Researcher: The target is a PemK-like, MazF-like toxin of a type II toxin-antitoxin system from Bacillota.

Target sequence: MKPEPNYIYTIKDKFFVEYPDPSLKFNKGGGRPHYYAFEDKENDQILWMIPMSTKIEKFEAILKNREEQKKPKDIAHVCTVGNRKSAFVIQDMFPVTKDYILDNYRIKGEPLKLLEKKDIQAINGKAERIHSLIKKGKRFAKHQVDTQGIENSLNEKLKKDQIRKLKFAQKQNMDR

Starting minibinder: MYTPAERRFLRALRELAREYPDVDINFDEFLFLFRLHPRYYGDGEEEALRAFLARMRRHFARYR

The two are predicted to dock like this:
Amino acid sequence: MKPEPNYIYTIKDKFFVEYPDPSLKFNKGGGRPHYYAFEDKENDQILWMIPMSTKIEKFEAILKNREEQKKPKDIAHVCTVGNRKSAFVIQDMFPVTKDYILDNYRIKGEPLKLLEKKDIQAINGKAERIHSLIKKGKRFAKHQVDTQGIENSLNEKLKKDQIRKLKFAQKQNMDR
Amino acid sequence: MYTPAERRFLRALRELAREYPDVDINFDEFLFLFRLHPRYYGDGEEEALRAFLARMRRHFARYR
């Protein structure tokens, strides 16, 4: 499948078996929705995903507390998608390759997509700032996903796959 | 009802919870992933126990 930004996806269980980070939320209760925010600027095979939550009151309280403490509120965004409020847990964003995407997250058979431009802009702006902190190795939450380690592992897998494909092509040319 | 390897895995999770008291460990979700490990790596339950715990500890090390 070809994932498109602003759509909601489910992630294969295999990803979480390979990266069992306690800050990630796994699929025990069924496929958890994840917002596809953007491609990585340095590697278009890396897709940045933001997990979504129905715990609206929890994230509204967190955002209120950060506002009262005059801290950035980039760690989450609450808005309506479809007919329901959702929390976009930006602090827990993580990279995947398309091979880890299981399917579109669907409501009544239809792929869920974020449509409201002001929310898209807010989420992408916050996600870009959080992504910048991740790349700099900076802390922005008490407990963070090992995003850099996951990204390094994904890049190593992509490199190994490319080398394997080149060796296979060379073998076919020699067997001519 | 848990297998012997699953009981040892749950004990290891309790140990991790004591080592990392500020980390919220969802035991049910980690047990779910442990049960899937042999499917993806082809190992028996005992090798899955060792391999998956080692993988988890690498991720937990950042939380000390």
């Amino acid at each position: 499948m070809k994932p498109e930004p602003n759509y909601i996806y489910t992630i294969k269980d295999k990803f979480f078996v390979e990266y069992p980070d306690p800050s990630l939320k796994f699929n025990k209760g069924g496929g958890r929705p994840h917002y596809y925010a953007f491609e990585d600027k340095e590697n278009d095979q890396i897709l940045w995903m933001i997990p979504m939550s129905t715990k609206i009151e929890k994230f509204e309280a967190i955002l209120k507390n950060r506002e009262e403490q005059k801290k950035p509120k980039d760690i989450a965004h609450v808005c309506t998608v479809g007919n329901r409020k959702s929390a976009f847990v930006i602090q827990d964003m993580f990279p995947v390759t398309k091979d880890y995407i299981l399917d579109n997250y669907r409501i009544k058979g239809e792929p869920l997509k974020l449509l409201e431009k002001k929310d898209i802009q807010a989420i992408n702006g916050k996600a870009e700032r959080i992504h910048s902190l991740i790349k700099k190795g900076k802390r922005f939450a008490k407990h963070q996903v090992d995003t850099q380690g996951i990204e390094n592992s994904l890049n190593e897998k992509l490199k190994k796959d490319q080398i394997r494909k080149l060796k296979f092509a060379q073998k076919q040319n020699m067997d001519r | 009802m848990y297998t012997p390897a699953e009981r040892r895995f749950l004990r290891a999770l309790r140990e991790l919870a004591r080592e990392y008291p500020d980390v919220d460990i969802n035991f049910d979700e980690f047990l779910f992933l442990f049960r899937l490990h042999p499917r993806y790596y082809g190992d028996g339950e005992e090798e899955a126990l060792r391999a998956f715990l080692a993988r988890m500890r690498r991720h937990f090390a950042r939380y000390r």

Modeller: All the structures and binding outcomes here are computed, and none is measured.

Researcher: Is Glu29→Lys/His37→Met/Met56→Val in the binder a neutral change for binding?

Modeller: No, it is predicted to be beneficial, and this variant becomes the parent sequence. Glu29, in the binder's second helix, hydrogen-bonds to the backbone of target Phe26. Lys29 still lies against Phe26 but bonds to the backbone of target Asp21 and Leu24, plausibly because its amine suits carbonyl oxygens. Met37 and Val56 keep their predecessors' contacts with target Val17 and Pro20. The three changes share the credit.

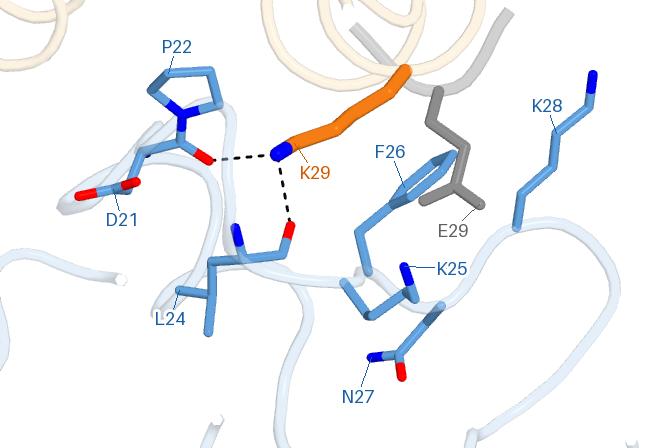
Glu29→Lys beside target Asp21, Leu24 and Phe26, with the old side chain gray, the new one orange and target residues blue. Only one of the repeated predictions is pictured each time, with dashes for its possible hydrogen bonds; some don't hold up in repeat predictions, and the text doesn't count them.

Researcher: How does Val23→Ile/Phe32→Leu change affinity?

Modeller: It probably lowers it, so the parent sequence stays. Binder loop position 23 touches target Pro22 either way. Leu32 keeps target Phe26 but loses the ring's contact with Asp13, and binder Leu36 and Met37 come away from target Val17. Looser packing along the second helix may be the cost.

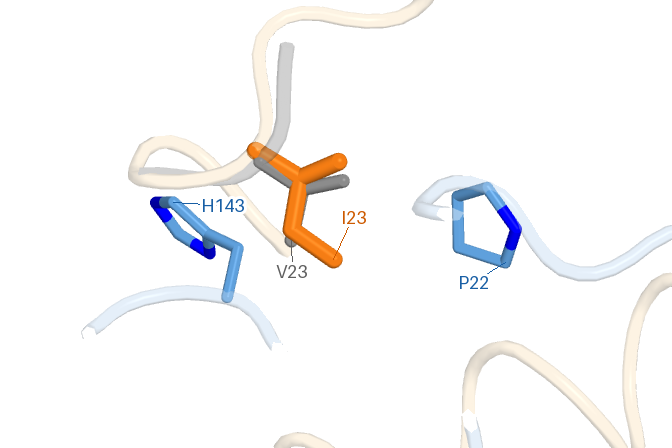
Val23→Ile near target Pro22 and His143.

Researcher: Would Lys29→Gln/Leu33→Gln/His59→Tyr be a gain or a loss?

Modeller: A predicted loss. Gln29 lacks the lysine's bonds to the target backbone. Gln33 bonds to the backbone of target Phe16, but puts a polar amide where leucine covers the greasy Phe16 and Val17 side chains. Tyr59, in the third helix, adds contact with target Asp146, evidently without making up the difference.

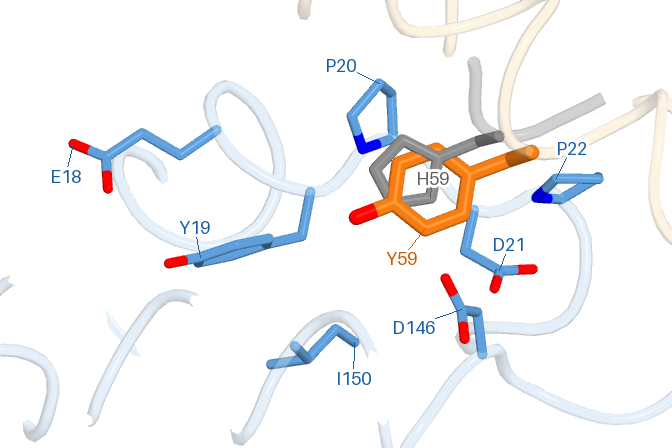
His59→Tyr beside target Tyr19, Pro20, Asp21 and Asp146.

Researcher: Can the Lys29→Leu/Phe60→Ile variant out-bind the parent sequence?

Modeller: No, it falls far short in the prediction. Leu29 rests against target Phe26 and Lys28, but a hydrocarbon side chain cannot bond to the backbone of Asp21 and Leu24. Ile60 still meets target Pro22, though without the flat aromatic face that suits a proline ring. Either could contribute.

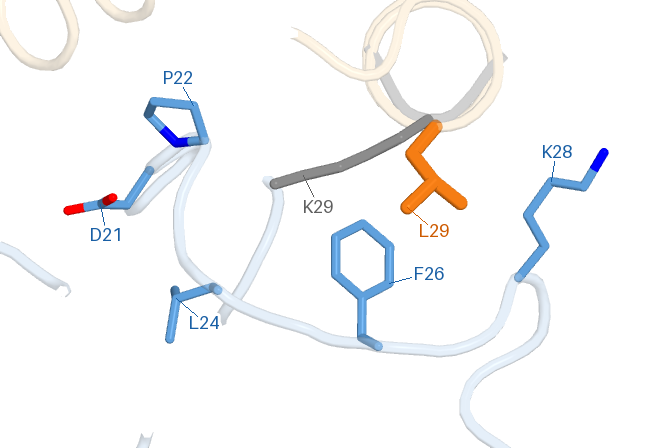
Lys29→Leu among target Asp21, Leu24, Phe26 and Lys28.

Researcher: After Lys29→Arg/Phe30→His/Tyr40→Glu, does the binder attach better?

Modeller: No, it is expected to attach far less well. No reliable pose emerges, so the new contacts are unknown. In the parent sequence, Lys29 bonds to the target backbone, Phe30 covers target Pro20 and Pro22, and Tyr40 covers target Lys14 and Val17. More polar residues at 30 and 40 may weaken that packing.

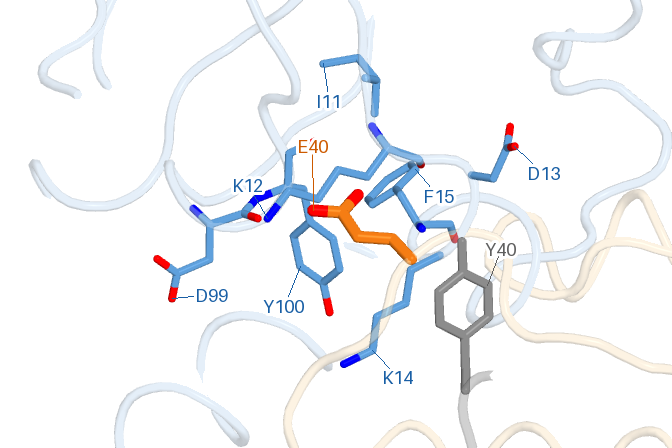
Tyr40→Glu near target Asp13 and Lys14, with the variant laid onto the parent sequence's pose.

Researcher: Is Asp22→Ser/Tyr40→Phe/Arg55→Gln neutral?

Modeller: No, it is computed to be detrimental. The binder's backbone at Asp22 bonds to target His143, which Ser22 only grazes. Gln55 trades the arginine's bond to the backbone of target Val17 for one to Glu18, and gives up a positive charge beside that acid. Phe40 keeps target Lys14 and Val17 and adds Asp13, so the other changes seem likelier causes.

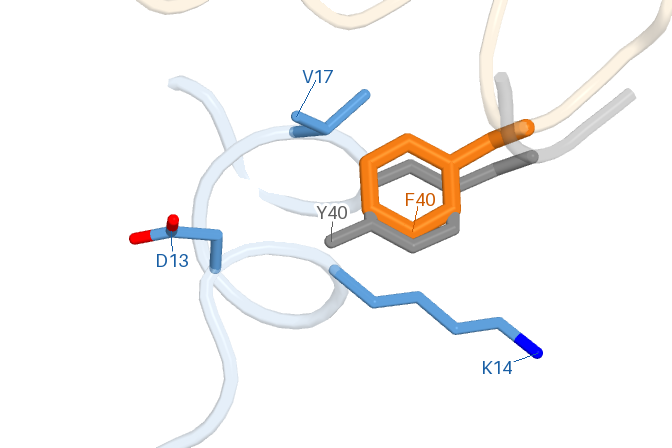
Tyr40→Phe beside target Asp13, Lys14 and Val17.

Researcher: What does Asp22→Asn/Val23→Gln/Leu36→Val do to affinity?

Modeller: It probably lowers it sharply. Asn22 keeps the backbone bond to target His143, and Gln23 still touches target Pro22, though a polar group may suit proline poorly. The shorter Val36 hardly reaches target Asp13 and Val17. Farther away, binder Arg62 and Tyr63 lose bonds to target Gln144 and Asp21 respectively, so no single cause stands out.

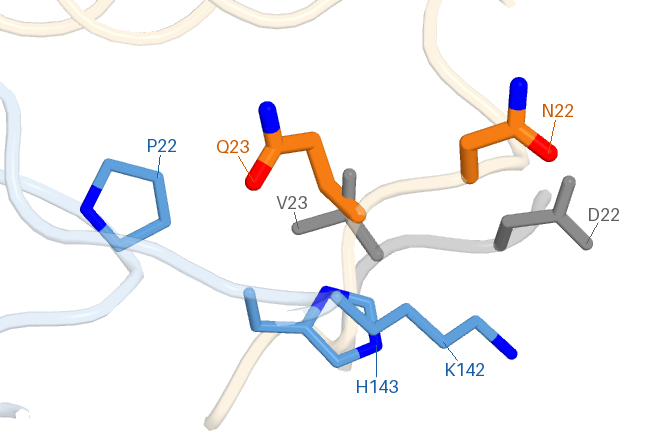
Val23→Gln and Asp22→Asn near target Pro22, Lys142 and His143.

Researcher: Would Phe30→Leu/Arg62→Leu be a gain or a loss?

Modeller: A loss, as modelled. Phe30 lies on target Pro20 and Pro22, whereas Leu30 only brushes Pro20, suggesting that this spot favors a ring. Leu62 stays against target Asp146 but forfeits the salt bridge to it and the bond to the backbone of Gln144.

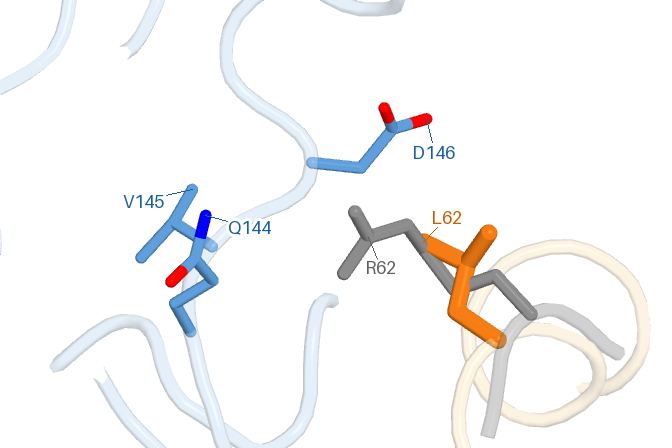
Arg62→Leu beside target Gln144, Val145 and Asp146.

Researcher: Can Phe30→Tyr/Tyr40→Leu out-bind the parent sequence?

Modeller: Yes, it is predicted to, and it becomes the new parent sequence. Tyr30 loses target Pro22 but keeps a ring on Pro20 and adds a hydrogen bond to that residue's backbone. Leu40 covers target Lys14 and Val17 as the tyrosine does. The new bond is a plausible source of the gain, although the two changes come together.

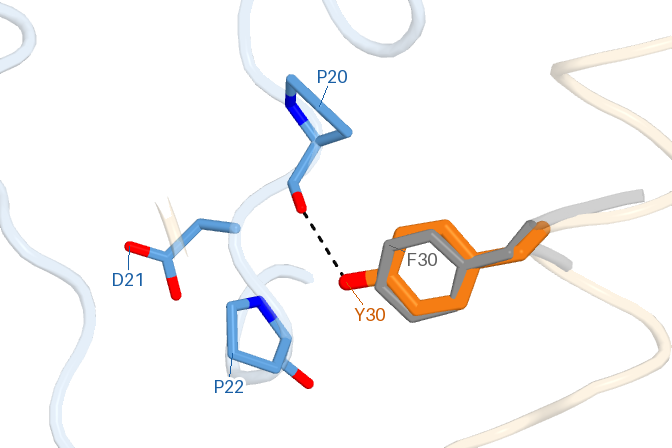
Phe30→Tyr beside target Pro20, Asp21 and Pro22.

Researcher: Does the binder attach better with Lys29→Arg/Arg55→Thr/Phe60→Met?

Modeller: No, far less well in the model. Arg29 keeps the charge and the contact with target Phe26, yet loses the backbone bonds to Asp21 and Leu24, so the lysine's shape may matter as well. Thr55 retains target Pro20 but no longer reaches Val17 or Glu18. Met60 replaces the ring on target Pro22 with a flexible chain.

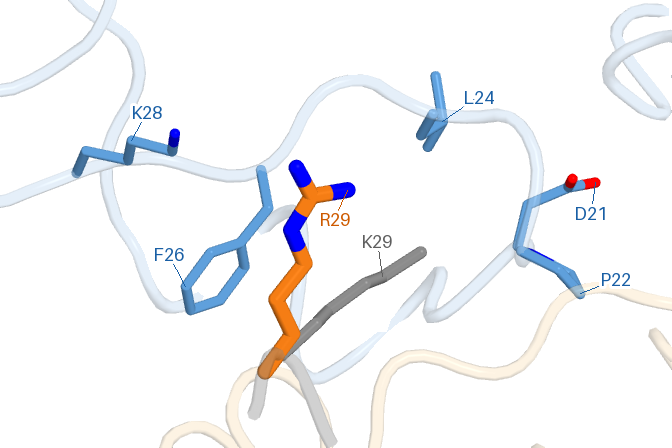
Lys29→Arg among target Asp21, Leu24 and Phe26.

Researcher: Is Leu40→Tyr/His59→Arg neutral for binding?

Modeller: Yes, roughly neutral by prediction, and the parent sequence stays. Tyr40 keeps target Lys14 and Val17 and bonds to the backbone of Lys14. Arg59 keeps target Tyr19, Pro20 and Asp21 and forms a salt bridge with Asp146. The extra polar contacts bring no clear benefit, perhaps because water competes for them.

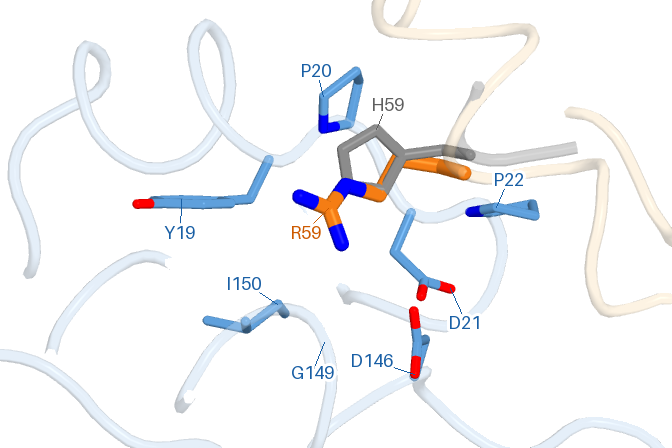
His59→Arg near target Tyr19, Pro20, Asp21 and Asp146.

Researcher: How does Lys29→Leu/Leu33→Gln/Tyr41→Phe change affinity?

Modeller: It probably lowers it a great deal. Leu29 again drops the bonds to the target backbone, and Gln33 again sets an amide against target Phe16 and Val17, despite bonding to the former's backbone. Phe41 touches target Lys14 and Glu18 but lacks the hydroxyl that bonds to Glu18. Binder Phe32 also comes off target Asp13 and Phe26.

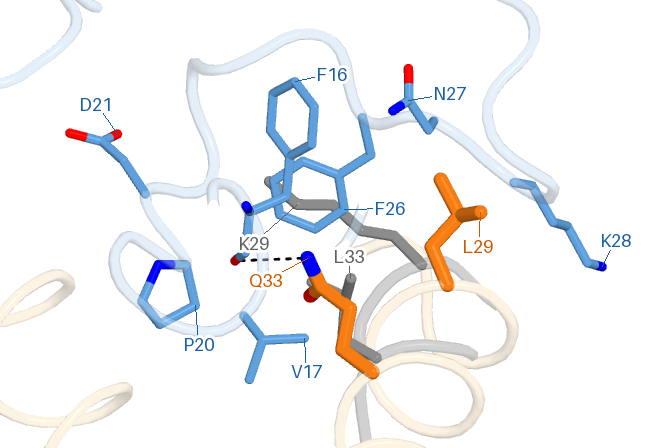
Leu33→Gln and Lys29→Leu near target Phe16, Val17, Asp21 and Phe26.

Researcher: Is Phe32→Leu/Arg62→Ala a gain or a loss?

Modeller: Neither, according to the prediction, so it is not carried forward. Leu32 keeps target Phe26 and loses Asp13. Ala62 touches target Asp146 without the salt bridge or the bond to Gln144. Binder Leu33 and Tyr63 pick up target Phe26 and Asp21 respectively, which may compensate. Neither original side chain looks essential, so the earlier setbacks involving these positions may owe more to Val23→Ile and Phe30→Leu.

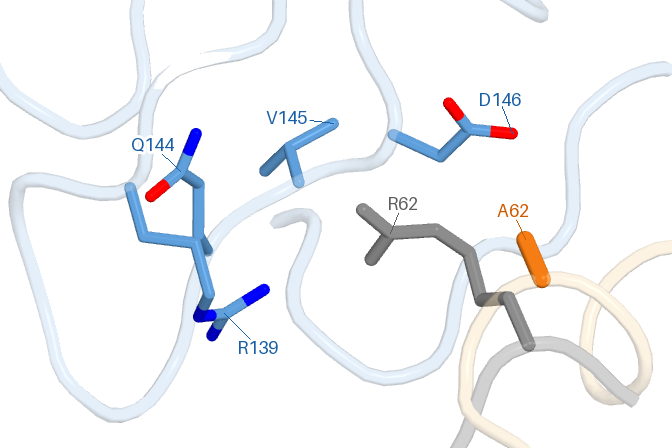
Arg62→Ala near target Gln144, Val145 and Asp146.

Researcher: Can Asp22→Asn/Asn26→Ser/Leu33→His out-bind the parent sequence?

Modeller: No, it is computed to fall far short. Binder positions 22 and 26 have only faint target contact to begin with, and neither gains any. His33 keeps target Val17 but exchanges Phe16 for Phe26. The pose shifts, and binder Lys29 loses its bonds to the target backbone. A polar ring on this hydrophobic patch may be what unseats the binder.

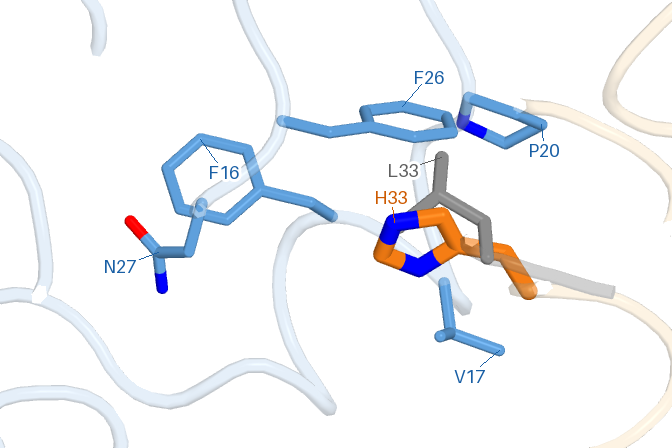
Leu33→His beside target Phe16, Val17 and Phe26.

Researcher: After Val23→Leu/Leu36→Ala/His59→Trp, does the binder attach better?

Modeller: Yes, it is expected to, and this becomes the parent sequence. Trp59 keeps the histidine's contacts with target Tyr19, Pro20 and Asp21, bonds to Asp21, and extends to Gly149 and Ile150. The large indole thus spans a target loop and helix. Leu23 stays on target Pro22. Ala36 lets go of target Asp13 and Val17, while binder Arg39 forms a salt bridge with Asp13 and binder Leu40 touches it too. Tryptophan is the likeliest contributor, though its effect is not isolated.

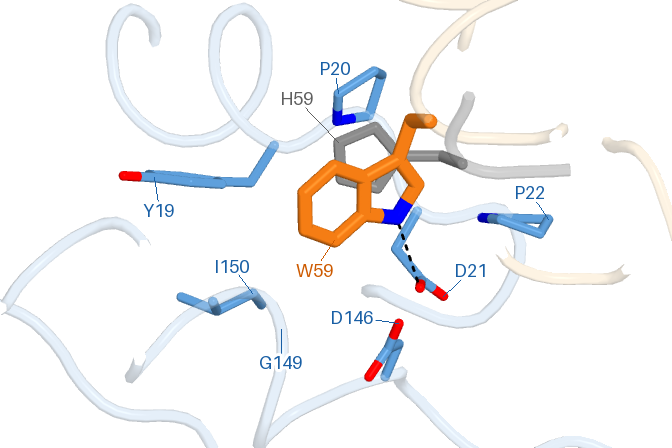
His59→Trp among target Tyr19, Pro20, Asp21, Gly149 and Ile150.

Researcher: Is Tyr41→Asp/Trp59→Met/Arg62→Tyr a neutral change?

Modeller: No, it is predicted to be strongly detrimental. Met59 loses target Gly149 and Ile150 and the bond to Asp21. Tyr62 lies against target Val145 and Asp146 without the salt bridge, and the short, charged Asp41 leaves target Val17. Since alanine is tolerated at 62 in an earlier variant, the lost packing seems more important than that bridge.

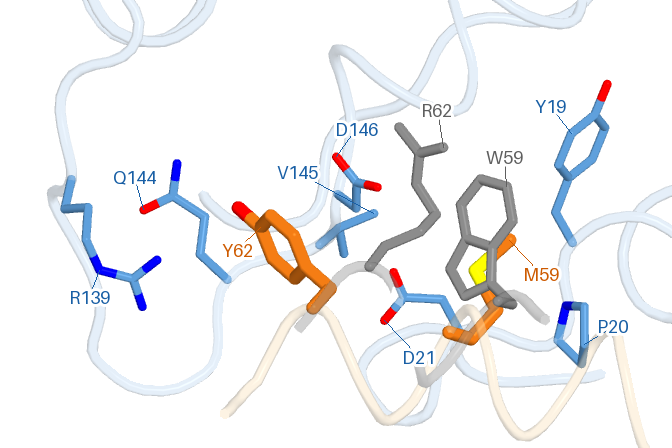
Trp59→Met and Arg62→Tyr near target Tyr19, Pro20, Asp21, Val145 and Asp146.

Researcher: What does Asn26→Leu/Tyr41→Arg do to affinity?

Modeller: It probably lowers it. Binder Asn26 just grazes target Phe26, and Leu26 makes no lasting contact. Arg41 also finds no stable partner, whereas the tyrosine rests on target Val17. Binder Arg39 loses its salt bridge to target Asp13 as well, suggesting a looser hold at this end of the helix.

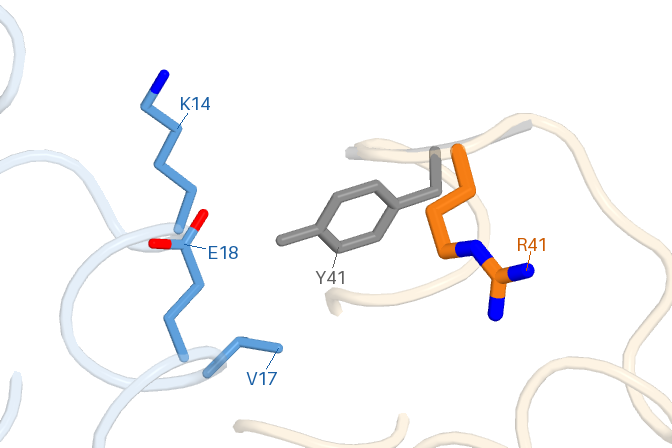
Tyr41→Arg near target Lys14, Val17 and Glu18.

Researcher: Would Trp59→Phe/Arg62→Phe be a gain or a loss?

Modeller: A large predicted loss. Phe59 still reaches target Ile150 but misses Gly149, and it has no ring nitrogen to bond to Asp21. Phe62 sets a nonpolar ring against target Asp146 in place of a salt bridge. Aromatic character alone seems insufficient at 59, though a bulky ring at 62 may also hurt.

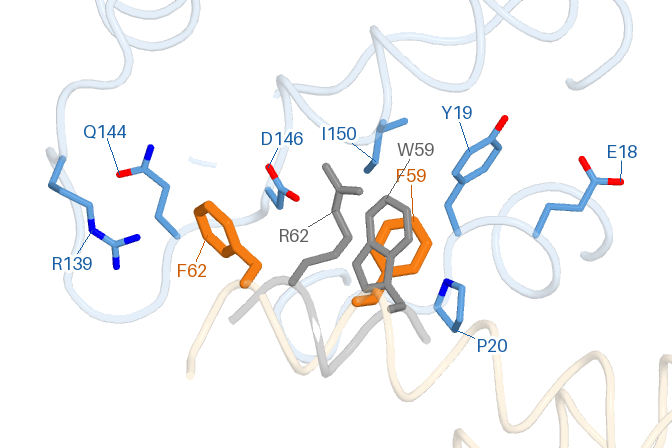
Trp59→Phe and Arg62→Phe near target Tyr19, Pro20, Asp146 and Ile150.

Researcher: Can Asn26→Tyr/Leu40→Ala out-bind the parent sequence?

Modeller: No, it falls far short in the model. Leu40 covers target Asp13, Lys14 and Val17, and alanine is too short to hold any of them. Tyr26 reaches target Pro22, but binder Leu23 loses that same contact, so the tyrosine may simply displace a neighbor.

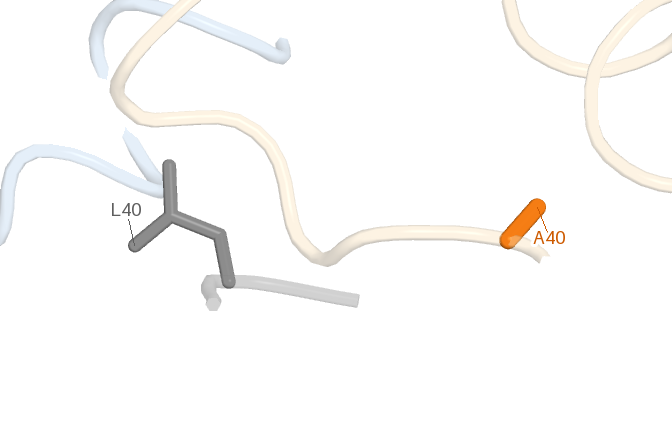
Leu40→Ala, with the parent binder laid onto the variant's pose.

Researcher: Which design comes out best overall?

Modeller: The one carrying Val23→Leu/Glu29→Lys/Phe30→Tyr/Leu36→Ala/His37→Met/Tyr40→Leu/Met56→Val/His59→Trp. It is predicted to bind far better than the starting design, with a confidently modelled interface.

Final sequence: MYTPAERRFLRALRELAREYPDLDINFDKYLFLFRAMPRLYGDGEEEALRAFLARVRRWFARYR

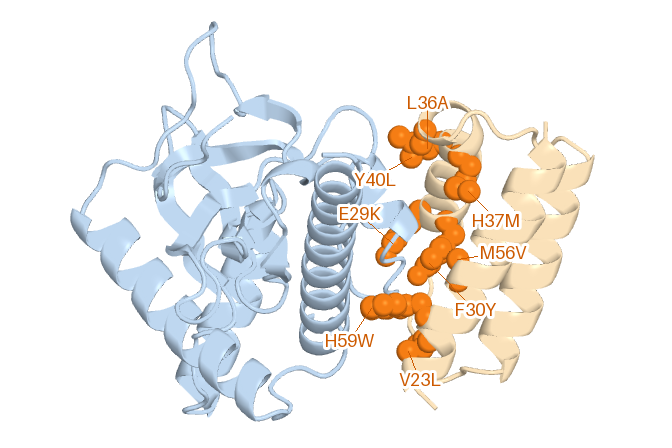
The whole final complex, with the target pale blue, the binder pale orange and the side chains that differ from the start as orange spheres.

Researcher: What does this target want from a binder?

Modeller: The predictions favor hydrophobic cover for target Phe16, Val17, Pro20 and Pro22, with well-placed hydrogen bonds alongside. In the binder's second helix, that means lysine at 29 for the backbone of target Asp21 and Leu24, tyrosine at 30 for Pro20, and leucine at 33 for Phe16 and Val17. Binder Met37, a leucine or tyrosine at 40, and Tyr41 also cover target Val17.

In the third helix, they favor tryptophan at 59, spanning target Asp21 and Ile150. Binder Phe52, Arg55 and Val56 surround target Pro20, Phe60 rests on Pro22, and Tyr63 bonds to Asp21 and the backbone of Gln144 and Asp146. Positions 32, 36 and 62 can accept smaller side chains in some combinations.

The predictions argue against replacing binder Lys29, even with arginine, putting polar residues at 33 or charged ones at 40 or 41, cutting 40 down to alanine, and giving up the rings at 30, 59 or 60. Every variant combines changes, so each of these preferences is an inference.